Sequence variation in a nanobody designed against an ArsR family regulator

The target was an ArsR family transcriptional regulator from Actinomycetota, or possibly one domain of it.

Target sequence: MADPTLTAPIPVSCCAPLAETALDDERAVGLSAMFKALGDPVRLRLLSLITSAPDEICVCDLTGAFDLTGATISHHLKVLRTAGLVDCERRGTWVYYWPLRDNLRKLSALLDSPVG

Starting nanobody, numbered sequentially along the chain: QVQLVESGGGSVQAGGSLRLSCAASGRTDSIIGTAWFRQAPGKERENVAVISSSGRYTYYAESVKGRFTISRDNAKNTVYLQMNSLKPEDTAVYYCAADAGLKGSDISEGSFDYWGQGTQVTVSS

Predicted starting complex, target first:
């Protein structure tokens, strides 16, 4: 009765090695920088405005949504851009912002990863 | 950091043409727009033209509209200013400036983060 073939094979989805599915060091550094940038209520609201806009949004509309100085809003936007959450472009007299959706998908995937 | 080097300045007769170049080096991926400014003797520095980092959006001062064209070659990280139908009032030192999103958001010189050394353009009558 010591026949190893009597044991049912373990399904591949339940036995994946942890090292192959866990977050590696390089991805952890990049993702943590994005989370640090979002650890501020003003920056969360800025990202929400930028991601919910139907198109690229003018910095003038972003500053108008807050009772804060333009300099303060510009600082927060710089933090978001440096972290890779948003990008921007000067278009004539105004700067326009948009989300970097590939990076947003990485955050979403980490937080809501299925165990397979 | 970003370094900007202008070239192409010189002397030309009224009605002539010149092409200025602005070569960018360093962290050029941070640039969100590039502009040309000019300063005539005794006058304040003024915006002449602006181009977005994509090259799709341009702005021109009214005094140069239809005569000047701003363009970019992203492979060379270089922005050009083609100046046609030059007039003596176009005589100035021309400066290349880069916006990296570190300051304000208007077209004033205070909204641009990095500056070249300038190149002289002289238009004789």
């Amino acid at each position: 009765m010591a026949d190893p073939t009597l044991t049912a094979p373990i399904p591949v989805s339940c036995c994946a090695p942890l090292a192959e599915t866990a977050l590696d060091d390089e991805r952890a550094v990049g993702l943590s920088a994005m989370f640090k940038a979002l650890g501020d209520p003003v920056r969360l609201r800025l990202l929400s405005l930028i991601t919910s806009a139907p198109d690229e949004i003018c910095v003038c509309d972003l500053t108008g949504a807050f009772d804060l100085t333009g300099a303060t809003i510009s600082h927060h936007l710089k933090v978001l851009r440096t972290a890779g959450l948003v990008d921007c472009e000067r278009r004539g007299t105004w700067v326009y912002y948009w989300p970097l959706r590939d990076n947003l998908r990485k955050l979403s995937a980490l937080l809501d990863s299925p165990v397979g | 950091q970003v370094q900007l080097v202008e070239s192409g300045g010189g002397s030309v007769q009224a009605g002539g043409s010149l092409r200025l170049s602005c070569a960018a080096s360093g962290r050029t991926d941070s640039i969100i727009g590039t502009a040309w400014f000019r300063q005539a003797p005794g006058k304040e520095r003024e915006n002449v033209a602006v181009i977005s980092s994509s090259g799709r959006y341009t702005y021109y001062a009214e005094s140069v509209k239809g005569r000047f064209t701003i363009s970019r070659d992203n492979a060379k990280n270089t922005v050009y200013l083609q100046m046609n139908s030059l007039k003596p009032e176009d005589t100035a030192v021309y400066y290349c400036a880069a916006d990296a999103g570190l300051k304000g958001s208007d077209i004033s010189e205070g909204s641009f983060d990095y500056w070249g050394q300038g190149t002289q353009v002289t238009v004789s009558s």

All structures and binding effects described here were predicted by computation, and none was measured.

1. Predicted binding worsened greatly with the mutation of binder glycine 33 to lysine. In the starting design, this CDR1 glycine only grazed target Arg90, and the variant could not be placed on the target with confidence. A long, positively charged side chain may have been both crowded and repelled beside the arginine. The starting design remained the current lead.

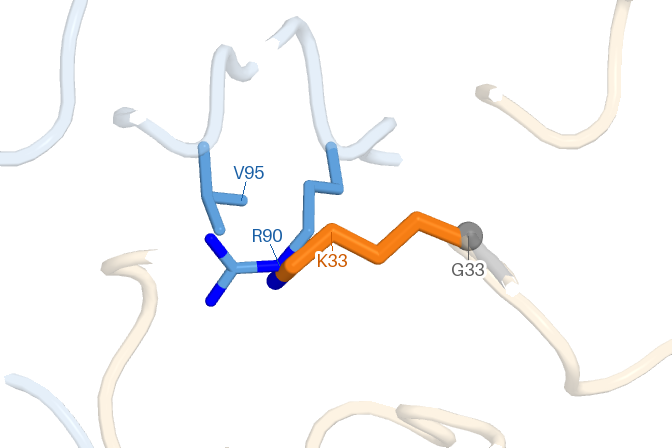
Glycine 33 to lysine, overlaid on the earlier pose, with the old residue in gray, the new side chain in orange and target Arg90 and Val95 in blue. Throughout, dashed lines are the polar contacts of just the one model drawn; the text follows the consensus of the predictions, so the two can differ.

2. Relative to the current lead, the variant changing serine 54 to leucine was predicted to bind far worse. Binder Ser54, in CDR2, had formed hydrogen bonds to target Glu89 through both its backbone and its hydroxyl, and no reliable pose emerged after the mutation. Leucine has no side-chain donor to offer a carboxylate, so the exchange probably replaced a well-matched polar contact with unhelpful hydrophobic bulk.

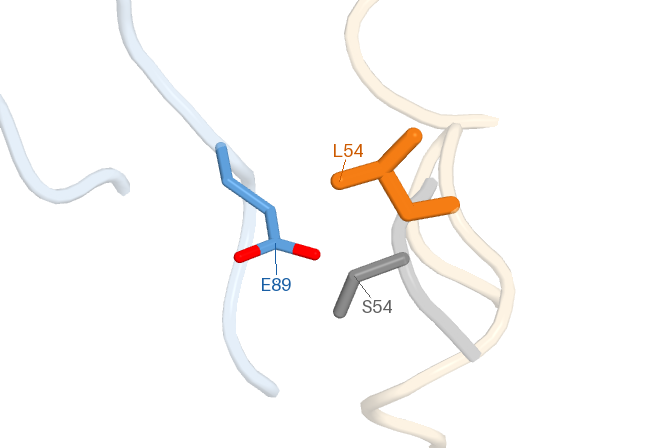
Serine 54 to leucine, shown with target Glu89.

3. Mutating serine 30 to glycine brought a decline in predicted binding. Binder Ser30, in CDR1, had made a backbone hydrogen bond to target Arg81, whereas the placement of the variant was uncertain. Glycine can in principle make the same bond, which suggested an indirect effect: its greater conformational freedom may have left the loop less well arranged to meet the arginine.

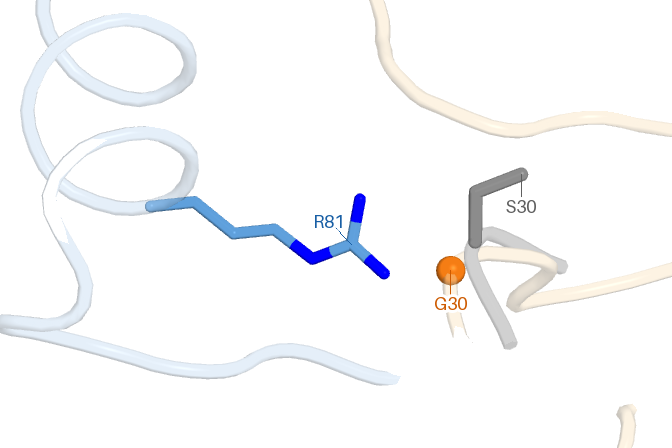
Serine 30 to glycine, shown with target Arg81.

4. With serine 30 to threonine, leucine 102 to aspartate and serine 111 to aspartate combined, the nanobody ended up binding better in the prediction. In CDR3, Leu102 had rested against target Lys78, and Asp102 instead formed a salt bridge with it. Binder Thr30 preserved the backbone hydrogen bond to target Arg81, while Asp111, like the serine before it, hardly reached target Arg90. Elsewhere, binder Val50 gained contact with target Gly92, but binder Tyr59 and Ser105 lost their packing against target Thr93 and Val95, respectively, and the backbone of binder Asp106 no longer bonded to target Arg90. The new charge pair was a plausible source of the gain, although no mutation was tested alone. All three were carried forward in the new lead.

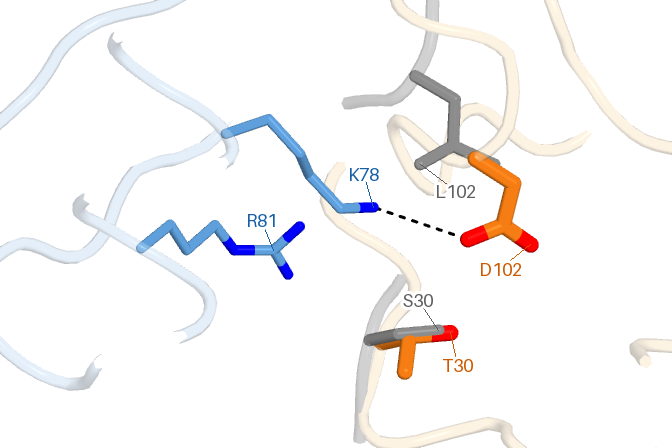
Leucine 102 to aspartate and serine 30 to threonine, shown with target Lys78 and Arg81.

5. Taken on its own, phenylalanine 112 to methionine appeared to disfavor modelled binding. The ring of binder Phe112, in CDR3, had lain against target Arg90, whereas methionine found no lasting partner on the target. Binder Asp99 also lost its packing against that arginine, and Val50 its contact with target Gly92, although Asp102 gained packing against target Lys78. A flat aromatic face is well suited to supporting an arginine, and a flexible thioether chain was probably a poor substitute.

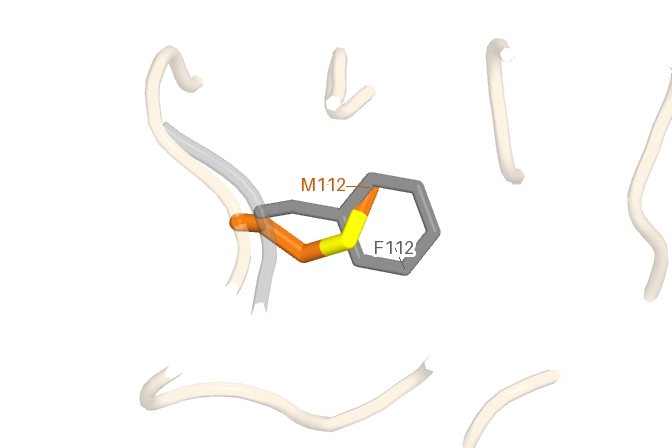
Phenylalanine 112 to methionine, with the earlier binder overlaid on the new pose and no target residue near enough to be drawn.

6. When tyrosine 59 to arginine, serine 105 to threonine and aspartate 111 to proline were computed together against the current lead, the outcome was strongly negative for binding. In the lead, Tyr59 of CDR2 had covered target Gly92, the backbone of Ser105 in CDR3 had bonded to target Ser74, and Asp111 had lain at the fringe of target Arg90. The variant gave no trustworthy complex for comparison. Proline may have distorted CDR3, and the shift toward positive charge may have suited this basic surface poorly, but the effects could not be separated.

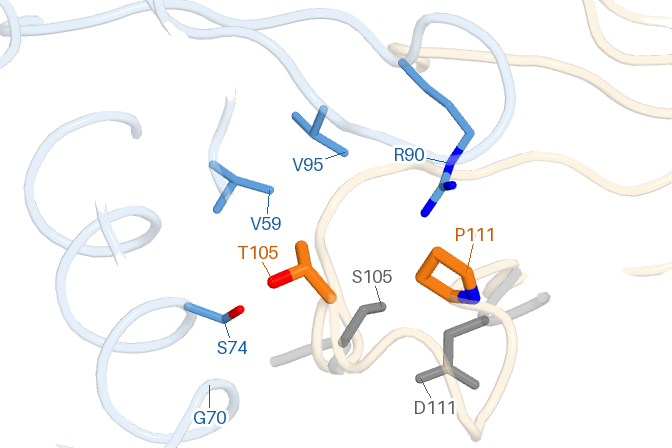
Serine 105 to threonine and aspartate 111 to proline, overlaid on the earlier pose, with target Val59, Gly70, Ser74, Arg90 and Val95.

7. Predicted binding with isoleucine 32 to phenylalanine, aspartate 99 to glutamate and serine 108 to arginine worsened sharply. Binder Ile32, in CDR1, had nestled against target Cys88, Glu89 and Val95 and shared a main-chain hydrogen bond with target Arg90. In CDR3, Asp99 had packed against the same arginine and formed a salt bridge with it, while Ser108 had scarcely met it. No binding mode could be assigned confidently to the variant. Enlarging closely fitted residues and adding a positive charge near the arginine were both possible causes, and no single mutation could be held responsible.

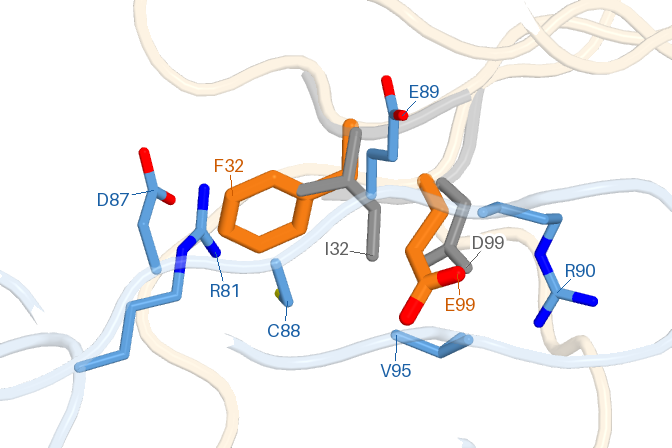
Isoleucine 32 to phenylalanine and aspartate 99 to glutamate, overlaid on the earlier pose, with target Arg81, Asp87, Cys88, Glu89, Arg90 and Val95.

8. Compared with the current lead, a variant combining serine 54 to tyrosine, aspartate 102 to tyrosine and serine 108 to arginine was expected to bind far worse. It removed the hydroxyl that bonded to target Glu89 and the carboxylate that paired with target Lys78, and again placed an arginine near target Arg90. Its pose was too uncertain to reveal new contacts. Any of these changes could have contributed, and because binder Arg108 appeared only in combinations, its own effect remained unknown.

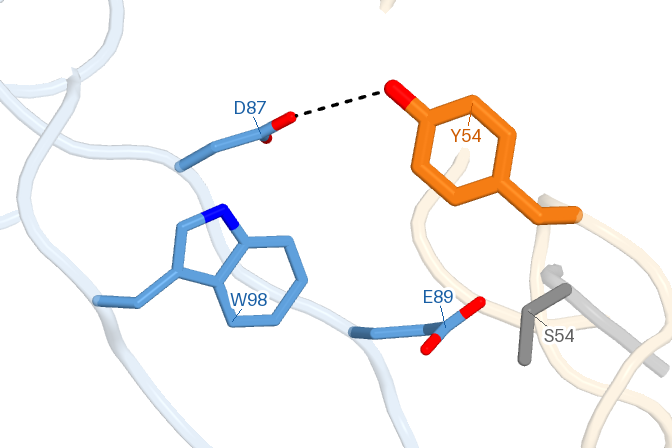
Serine 54 to tyrosine, shown with target Asp87, Glu89 and Trp98.

9. Introducing tyrosine 57 to glutamate produced a steep decline in computed binding. Binder Tyr57, in CDR2, had packed against target Glu89 and Arg91, and the variant did not settle into a dependable pose. Although glutamate might have paired with the arginine, it lacked the broad ring and would have brought negative charge close to the target glutamate. Either cost may have outweighed that attraction.

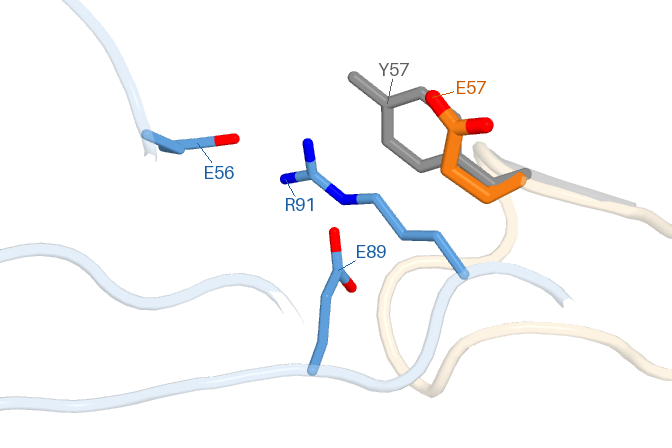
Tyrosine 57 to glutamate, overlaid on the earlier pose, with target Glu56, Glu89 and Arg91.

10. As for serine 54 to asparagine, the nanobody ended up with much poorer predicted binding. The hydrogen bonds from binder Ser54 to target Glu89 were again at stake, and the new complex could not be modelled with confidence. Asparagine can donate hydrogen bonds, so polarity alone seemed insufficient. Together with the leucine and tyrosine variants, this suggested that the position needed the small size and short reach of serine.

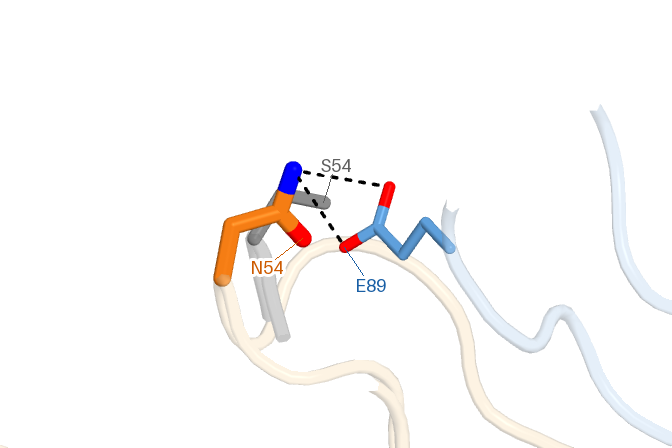
Serine 54 to asparagine, shown with target Glu89.

11. In isolation, isoleucine 107 to glycine appeared to favor predicted binding. Binder Ile107, in CDR3, had packed against target Val59 and Trp94, whereas glycine only brushed target Thr93 and Trp94. Nearby, however, binder Ser105 gained packing against target Val95, as did binder Asp111 against target Arg90. Removing the branched side chain may have let the loop settle more favorably, repaying the local loss of contact. This variant became the current lead.

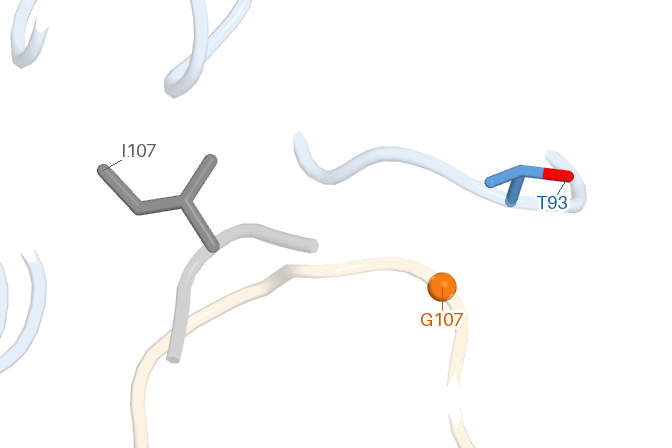
Isoleucine 107 to glycine, with the earlier binder overlaid on the new pose beside target Thr93.

12. Tyrosine 57 to asparagine was computed against the current lead, and the result was markedly negative for binding. Binder Asn57 retained packing against target Glu89 and Arg91 and added a hydrogen bond to the glutamate. Binder Thr30 also gained contact with target Lys78, and Lys103 a backbone hydrogen bond to target Ser74. However, binder Ile32 lost its packing against target Glu89 and its main-chain bond with target Arg90, and Val50 parted from target Gly92. Considered alongside the glutamate variant, this implied that the tyrosine ring helped to seat the nanobody along the target strand.

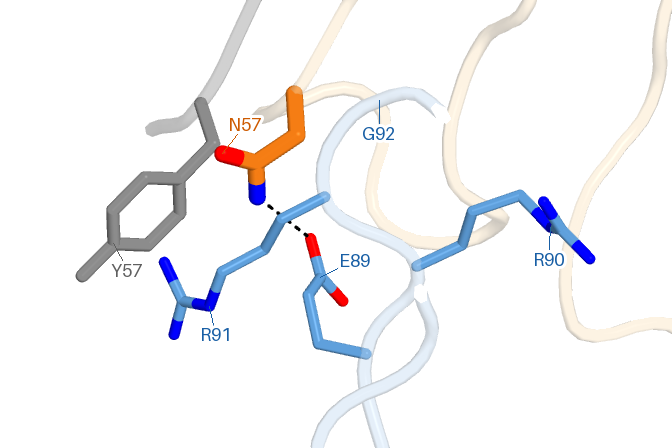
Tyrosine 57 to asparagine, shown with target Glu89, Arg90, Arg91 and Gly92.

13. Modelled binding with alanine 100 to lysine worsened greatly. The backbone of binder Ala100, in CDR3, had formed hydrogen bonds to target Lys78 and Arg81, and only the bond to the arginine survived. New packing of binder Ile32 against target Arg90 and of Asp102 against target Lys78 did not compensate, nor did a hydrogen bond from binder Ser105 to the backbone of target Val95. An added positive charge among basic target residues was a likely liability.

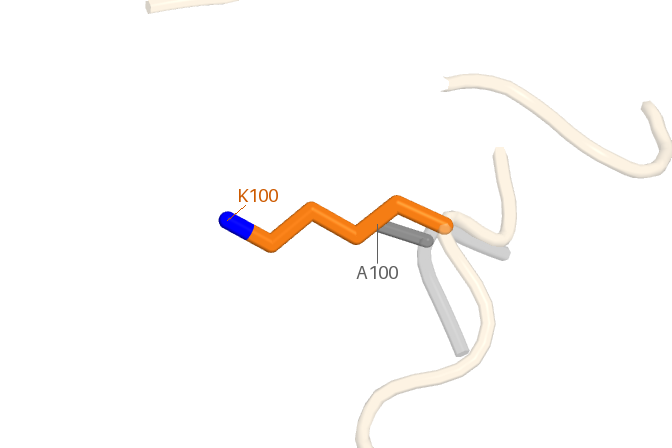
Alanine 100 to lysine, with no target residue near enough to be drawn.

14. Relative to the current lead, valine 50 to leucine was predicted to weaken binding. At this CDR2 position, both residues packed against target Arg90 and Gly92. Binder Ile32 gained packing against the arginine, while Tyr57 lost its contact with target Glu89. The longer side chain may have nudged its neighbors, but these modest changes did not clearly explain the result.

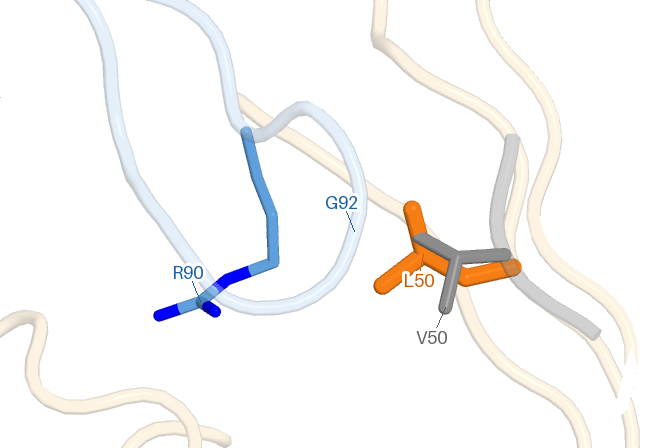
Valine 50 to leucine, shown with target Arg90 and Gly92.

15. Changing serine 105 to glutamate gave no appreciable shift in predicted binding. Binder Ser105 had packed against target Val95. Glutamate kept that contact and added packing against target Val59, a backbone hydrogen bond to target Ser74 and a salt bridge with target Arg90. The cost of desolvating and ordering a long, charged side chain may have cancelled these gains, and the mutation was not carried forward.

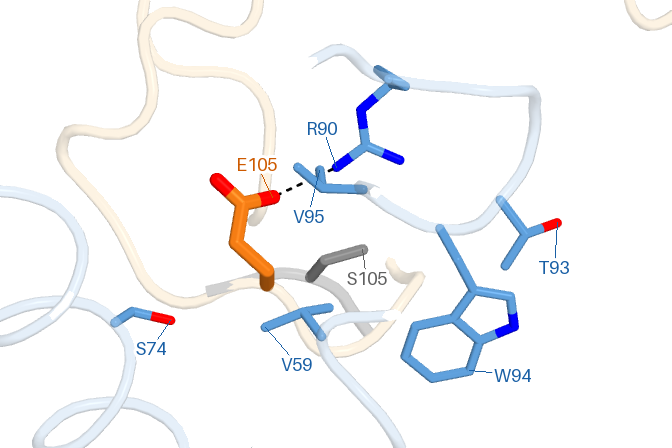
Serine 105 to glutamate, shown with target Val59, Ser74, Arg90, Thr93, Trp94 and Val95.

16. As for tyrosine 59 to leucine, the nanobody ended up binding better by computation. Binder Leu59 lay against target Gly92, as the tyrosine had. Elsewhere, binder Ser105 exchanged target Val95 for target Val59 as its packing partner, and Ala100 lost its backbone bond to target Arg81. A smaller nonpolar residue may have fitted the target loop more comfortably, although the contacts offered no clear explanation. The variant became the current lead.

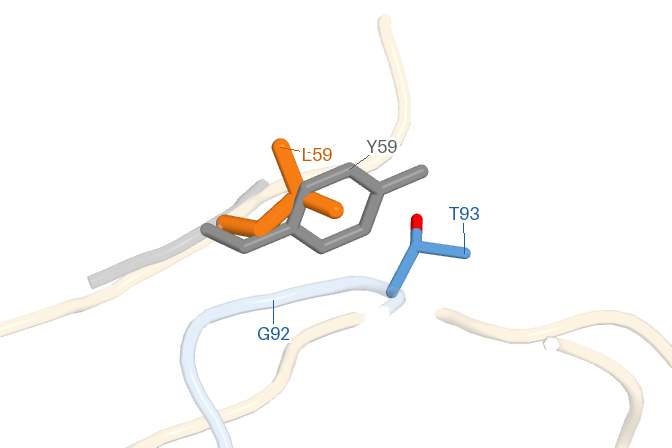
Tyrosine 59 to leucine, shown with target Gly92 and Thr93.

17. Taken alone, phenylalanine 112 to leucine appeared to disfavor predicted binding strongly. Binder Leu112 made only marginal contact with target Arg90, against which the ring had packed. Binder Val50 and Asp111 also lost their packing against that arginine, and Ser105 lost contact with target Val59. As with methionine, hydrophobicity seemed unable to replace an aromatic face that probably organized the surrounding contacts. Phenylalanine was retained.

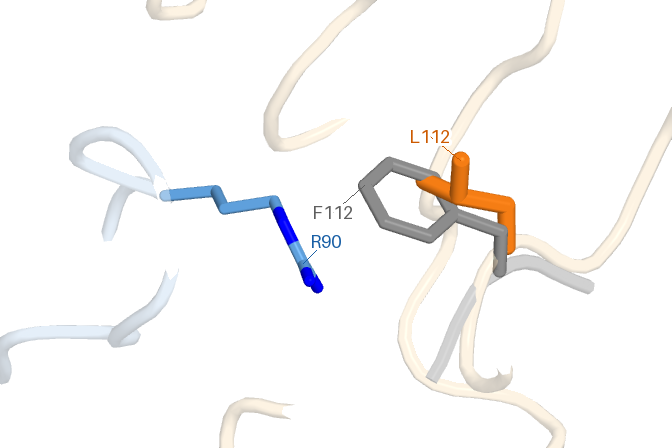
Phenylalanine 112 to leucine, shown with target Arg90.

The best design overall was variant 16, which carried serine 30 to threonine, tyrosine 59 to leucine, leucine 102 to aspartate, isoleucine 107 to glycine and serine 111 to aspartate. It was predicted to bind far better than the starting nanobody, and its interface was modelled with moderate confidence.

Final sequence: QVQLVESGGGSVQAGGSLRLSCAASGRTDTIIGTAWFRQAPGKERENVAVISSSGRYTLYAESVKGRFTISRDNAKNTVYLQMNSLKPEDTAVYYCAADAGDKGSDGSEGDFDYWGQGTQVTVSS

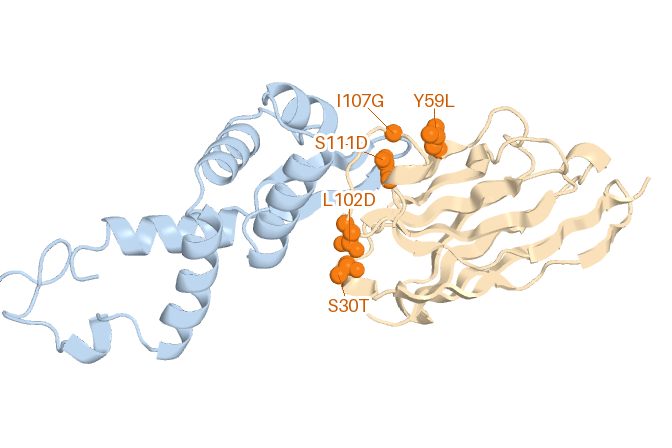
The whole final complex, with the target in pale blue, the binder in pale orange and the side chains that differ from the start as orange spheres.

Taken together, the predictions favored a binder that enclosed target Arg90 and followed the strand carrying it. In the final design, binder Asp99 and Asp111 formed salt bridges with this arginine, while aromatic Phe112 and compact Val50 packed against it. Binder Ile32 paired with its backbone and lay against target Cys88, Glu89 and Val95. Target Glu89 was best served by a small hydroxyl donor at binder position 54 and by the ring of Tyr57, which also reached target Arg91. Along the target helix, the backbones of binder Thr30, Ala100 and Lys103 bonded to Arg81, Lys78 and Ser74, respectively, and acidic binder Asp102 complemented the target lysine.

The predictions also favored leucine over tyrosine at binder position 59 and glycine over isoleucine at 107. They disfavored lysine at binder positions 33 and 100, glycine at 30, larger residues at 50 and 54, and loss of the rings at 57 and 112. Additional contacts did not reliably improve predicted binding, and preserving the fit around target Glu89 and Arg90 appeared to matter more.